The target is the bacterial large ribosomal subunit protein uL29: MKRKELENFKTKPLPEVDKEVRLHEERLMNLKKDLVLGKVKNIREIRQIKKSLAQLLTIKRSRANTDK

The starting nanobody, numbered sequentially along its chain, is: QVQLQESGGGLVQAGGSLRLSCAASERLSSFGAMGWFRQGPGKEREFAAAIRYLGGSTYYADSVKGRFTISRDNDKNTVYLQMNSLKPDDTAVYYCAAEGGYGIGISPRPEDYDYWGQGTQVTVSS

All structures and effects on binding described here are computed predictions, not measurements.

The first variant makes the edit S29E in the binder's CDR1. The serine hydrogen-bonds to target E26 and N30, rests against E26, and forms a backbone hydrogen bond with target R27. Computed binding goes down, so the start remains the working design. The model cannot place this variant with confidence, but a glutamate would plausibly be repelled by target E26.

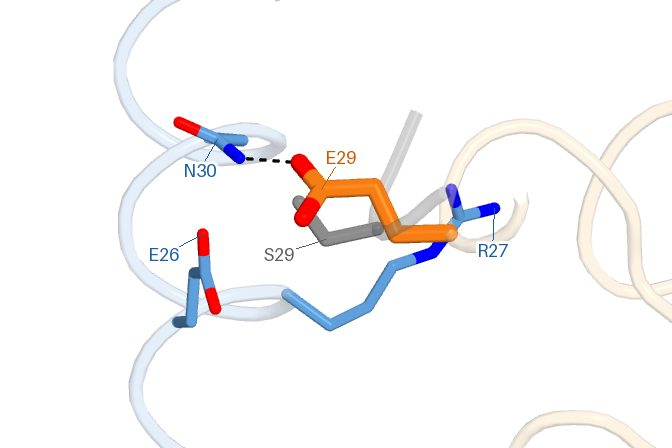
Binder edit S29E beside target E26, R27 and N30, with the old side chain gray, the new one orange and target residues blue. Throughout, dashed lines are the polar contacts of just the one model drawn; the text goes by what most predictions agree on, which may be fewer bonds.

L54Y changes a CDR2 leucine that lies against target L23, H24, R27 and I49. The variant is predicted to bind far worse and is dropped. No reliable pose emerges; the long, rigid ring is probably too much for the space between these helical residues.

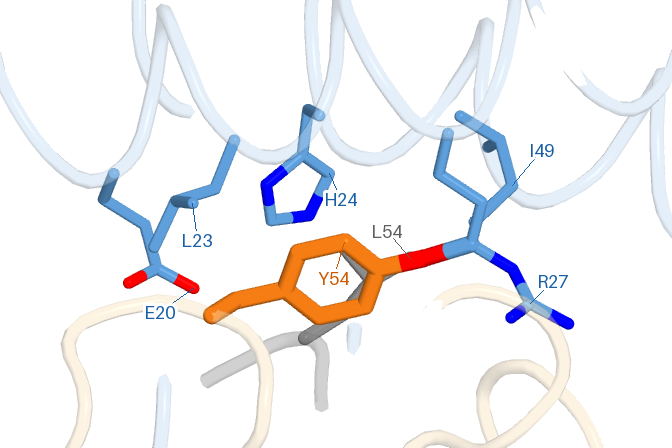
Binder edit L54Y with target E20, L23, H24, R27 and I49.

Back in CDR1, F31E replaces a phenylalanine that only grazes target R27. By the model, this variant is less likely to bind, and it is set aside. Its placement is uncertain, and so faint a contact hardly explains the loss. The ring may instead support the shape of its own loop.

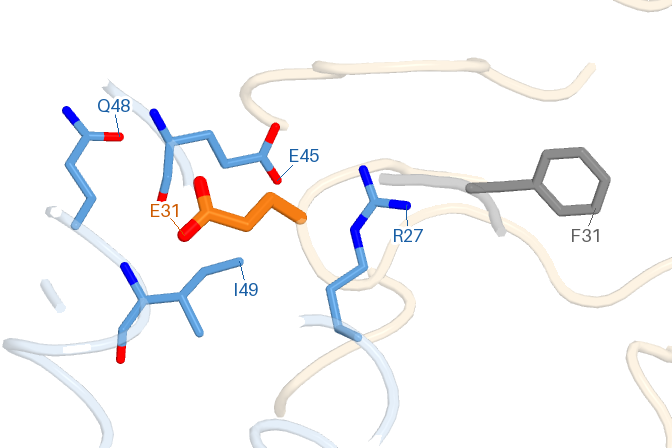
Binder edit F31E, with the variant laid onto the earlier design's pose, near target R27, E45, Q48 and I49.

P110E alters a CDR3 proline that has no lasting contact with the target. Predicted affinity is about the same, and the proline stays. The glutamate finds no steady partner either, which suggests that this position lies outside the interface.

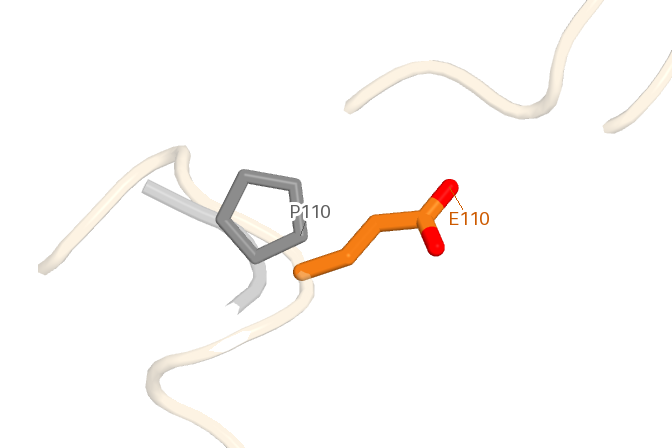
Binder edit P110E, with no target residue close enough to draw.

In S30T+Y53R, the CDR1 serine has a backbone hydrogen bond with target R27, and the CDR2 tyrosine lies against target L23 and R27. The pair is computed to be unfavorable and is not kept. The binder has no well-defined pose. Trading a ring for a positive charge next to target R27 could be costly, but the threonine may contribute too.

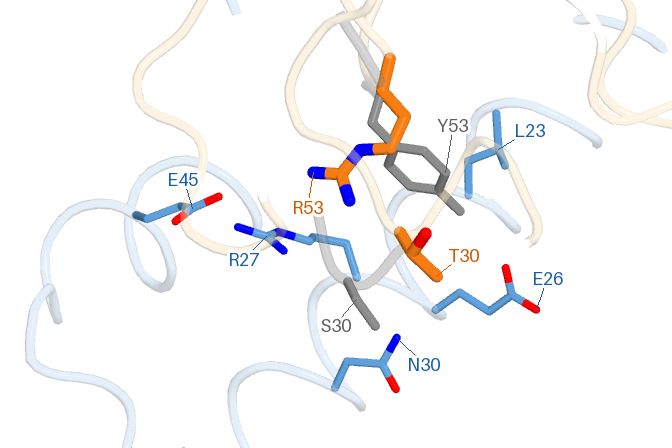
Binder edits S30T+Y53R with target L23, E26, R27, N30 and E45.

S29R returns to the serine that bonds with target E26, R27 and N30. Computed binding falls, leaving the working design unchanged. An arginine might have paired with E26, yet the model finds no convincing pose. With both glutamate and arginine faring poorly, this site seems ill suited to a flexible, charged side chain of either sign.

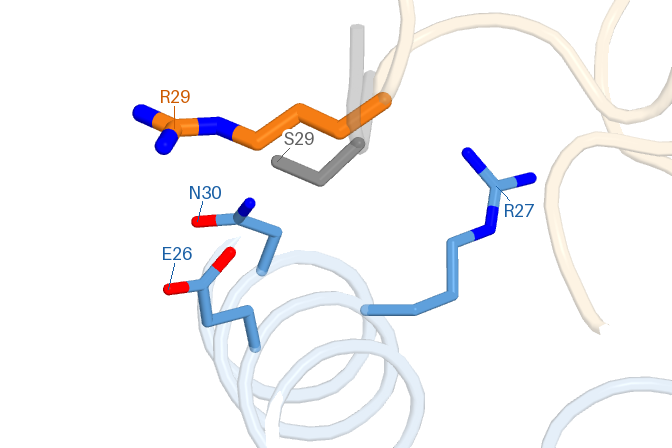
Binder edit S29R with target E26, R27 and N30.

G56N+Y102D changes a CDR2 glycine with no steady target contact and a CDR3 tyrosine that sits against target R27, L31, N42 and E45. Predicted affinity holds roughly level, and neither edit is adopted. Binder N56 just reaches target K12, while D102 only brushes N42, R44 and E45. The contacts do not explain why losing so much packing costs so little, and one edit could be masking the other.

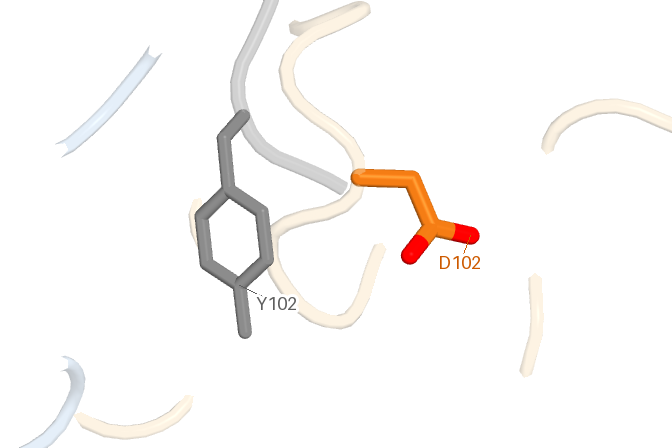
Binder edit Y102D, with the old binder laid onto the new pose and no target residue close enough to draw.

L54V shortens the leucine that meets target L23, H24, R27 and I49. This variant is predicted to bind better and becomes the working design. The valine keeps H24 and R27 but no longer packs against L23 or I49. Together with the tyrosine result, this suggests a tight site where a compact hydrophobic group lets the loop settle more comfortably, even with fewer contacts.

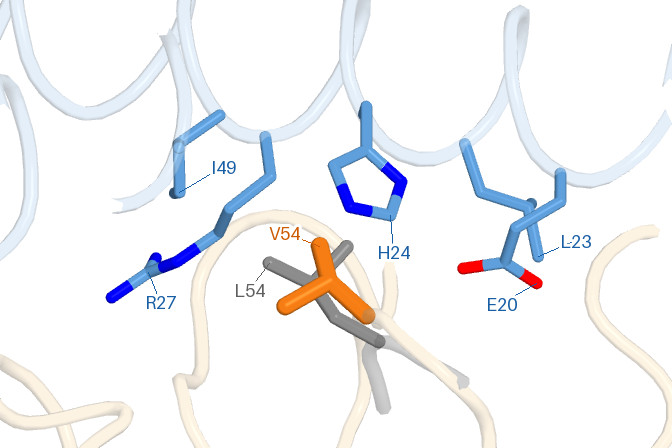
Binder edit L54V with target E20, L23, H24, R27 and I49.

S29Y replaces the serine, which now hydrogen-bonds to target E26 and N30 and has backbone bonds with target R27 and N30. Computed binding is essentially unchanged, so the serine remains. The ring lies against target E26 and N30 and the backbone bond with target R27 survives, but the other hydrogen bonds go, as does a salt bridge from binder R27 to target E26. New packing appears to offset the lost polar contacts, so bulk itself seems tolerated here.

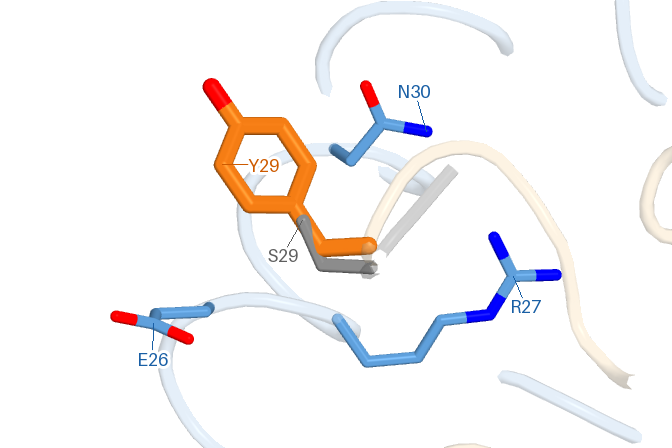
Binder edit S29Y with target E26, R27 and N30.

S29Y+G100R combines the same change to that hydrogen-bonding serine with an edit to a CDR3 glycine that only skims target R27. Predicted affinity is higher, and both edits enter the working design. Binder Y29 sits as it did in the previous variant, and R100 makes a backbone hydrogen bond with target R27. Binder Y102 gains packing against target L31 and V40 and a hydrogen bond to D34, while the salt bridges from binder R27 to target E26 and binder R52 to target E5 disappear. Since S29Y alone was neutral, G100R probably drives the gain, perhaps by reseating CDR3.

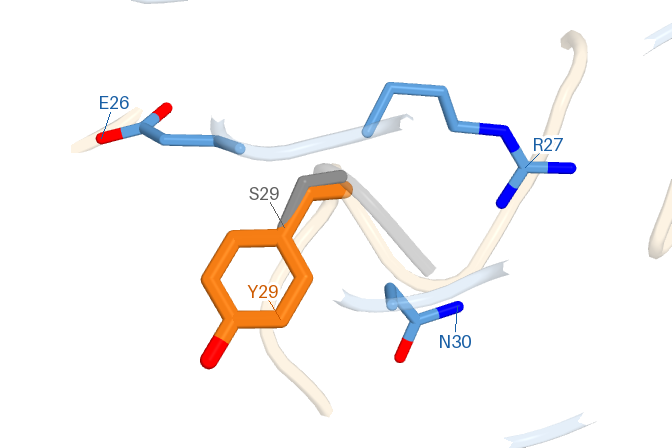
Binder edit S29Y, from S29Y+G100R, with target E26, R27 and N30.

Y29S+V54L restores two starting residues, replacing the tyrosine that rests on target E26 and N30 and the valine that rests on target H24 and R27. Computed binding goes down, so Y29 and V54 are retained. The serine recovers its hydrogen bonds, the leucine reaches target L23 and I49 again, and both salt bridges return, though binder Y53 loses a hydrogen bond to target E26. The earlier single edits point to the leucine as the likelier cause. Recovering contacts need not mean a better fit.

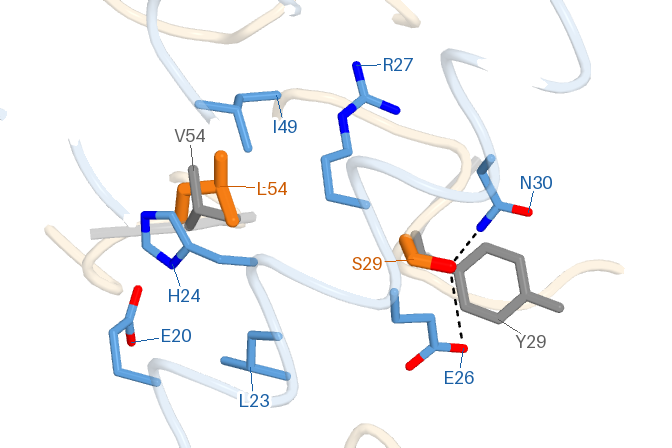
Binder edits Y29S+V54L with target E20, L23, H24, E26, R27, N30 and I49.

In Y53F+G103R, the tyrosine packs against target L23 and R27 and hydrogen-bonds to E26, while the CDR3 glycine lightly touches target R44 and E45. The model rates this variant far less likely to bind, and it is discarded. Binder F53 merely grazes target E20, and R103 barely reaches E45. CDR1 shifts too: binder Y29 leaves target N30 for L23, and binder R27 pairs with target E26 again. The missing hydroxyl may have anchored the ring, or the arginine may crowd CDR3; this pair cannot distinguish the two.

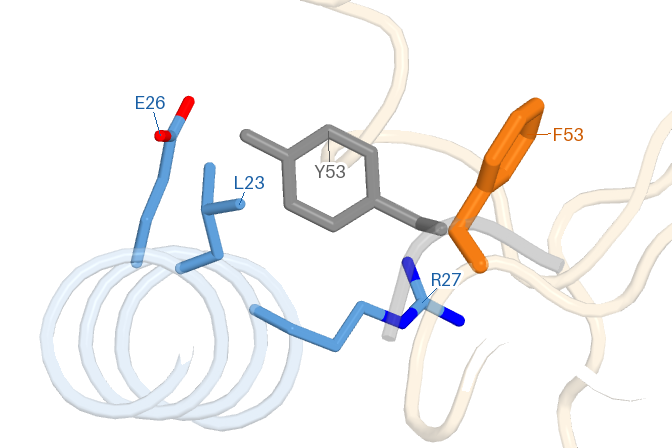
Binder edit Y53F, from Y53F+G103R, with target L23, E26 and R27.

S30N changes the CDR1 serine whose contact is a backbone hydrogen bond with target R27. Predicted affinity is lower, and the edit is passed over. The asparagine keeps that same bond, so the contacts leave the decline unexplained.

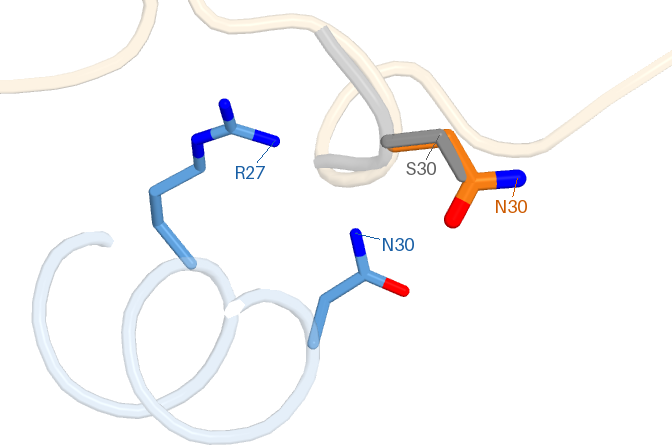
Binder edit S30N with target R27 and N30.

E99G removes the side chain of a CDR3 glutamate that has no steady contact with the target. The edit is computed to be favorable and joins the working design. The glycine makes no steady contact either, so any benefit is presumably indirect. It may free the base of the loop, or remove a negative charge facing a patch that includes target E45.

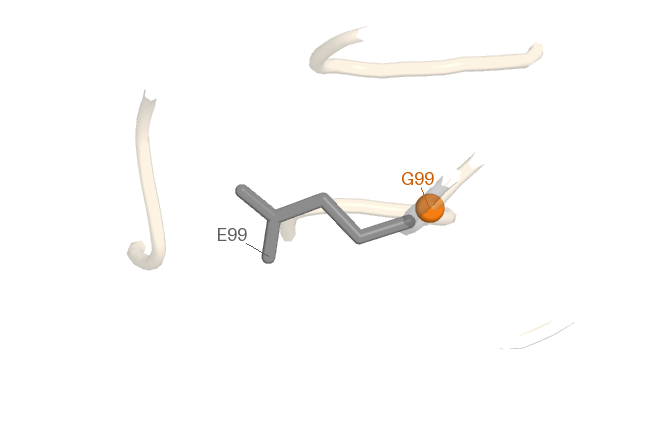
Binder edit E99G, with no target residue close enough to draw.

S30V+S57T edits two serines: the first has the backbone bond with target R27, and the second, in CDR2, hydrogen-bonds to target E5. The variant is predicted to bind worse and is not carried forward. Both bonds persist, and V30 adds packing against target N30. However, binder V54 loses contact with target L23 and binder Y102 with target K39, both of which the working design has by now. Either branched side chain might nudge the binder out of position.

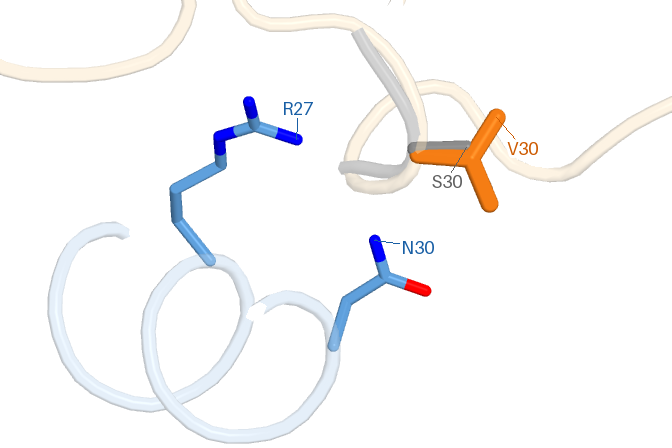
Binder edit S30V, from S30V+S57T, with target R27 and N30.

S30N+G32R again changes the serine bonded to target R27, together with a CDR1 glycine that just touches target R27 and E45. Computed binding goes up, and the pair enters the working design. Binder N30 keeps the backbone bond, while R32 lies against target E45 and forms a salt bridge with it. Binder Y102 gives up its packing on target L31 and a backbone bond with E45, but gains a backbone-to-backbone bond with N42. Binder I104 also settles against target N42 and R44. Because S30N alone was unfavorable, the arginine is the likelier source of the gain, although that test preceded E99G and G32R is never tried alone.

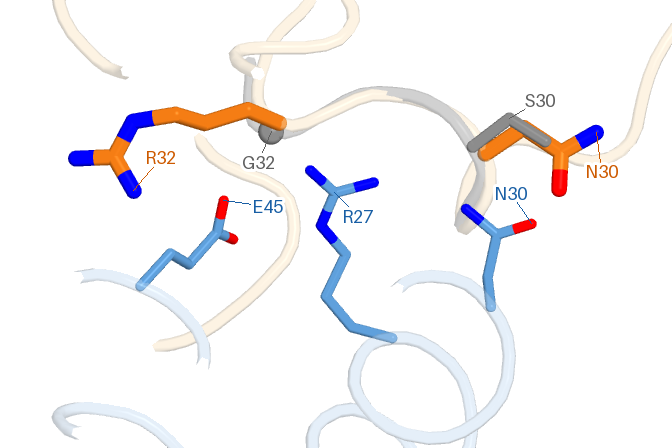
Binder edits S30N+G32R with target R27, N30 and E45.

This variant is the best overall. It carries S29Y+S30N+G32R+L54V+E99G+G100R, has a confidently modelled interface, and is predicted to bind far better than the start.

Its sequence is: QVQLQESGGGLVQAGGSLRLSCAASERLYNFRAMGWFRQGPGKEREFAAAIRYVGGSTYYADSVKGRFTISRDNDKNTVYLQMNSLKPDDTAVYYCAAGRGYGIGISPRPEDYDYWGQGTQVTVSS

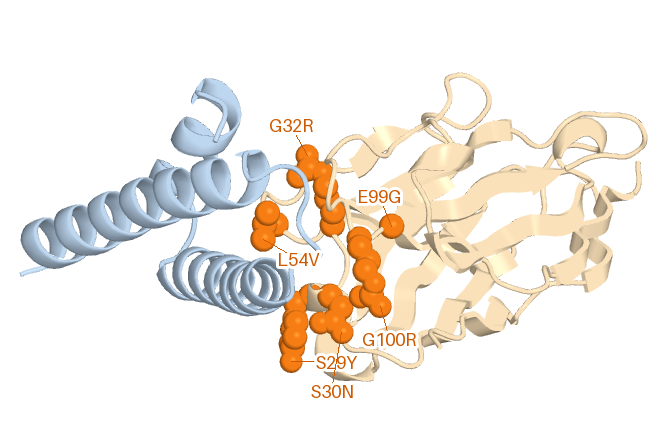
The whole final complex, with the target pale blue, the binder pale orange and side chains that differ from the start as orange spheres.

The predictions favor a binder that surrounds target R27, with backbone hydrogen bonds involving binder positions 29, 30 and 100 and packing from 53 and 54. Along that helix, they favor a compact hydrophobic residue such as valine at binder position 54, and uncharged serine or tyrosine at 29. Tyrosine at 53 suits its site by combining packing with a hydrogen bond to target E26. Binder G55 and S57 add hydrogen bonds to target E20 and E5.

Across the rest of the interface, the favored design has arginine at binder position 32 to pair with target E45, glycine at 99 and arginine at 100. Binder Y102 reaches target D34 and the K39 to N42 loop, although an earlier variant tolerated its replacement, and hydrophobic I104 covers target N42, R44 and E45.

The predictions argue against a large ring at binder position 54, glutamate or arginine at 29, and glutamate at 31. Changes at 53 also call for caution, though they were tried only in pairs, as do changes at 30, where a replacement came out ahead only alongside G32R.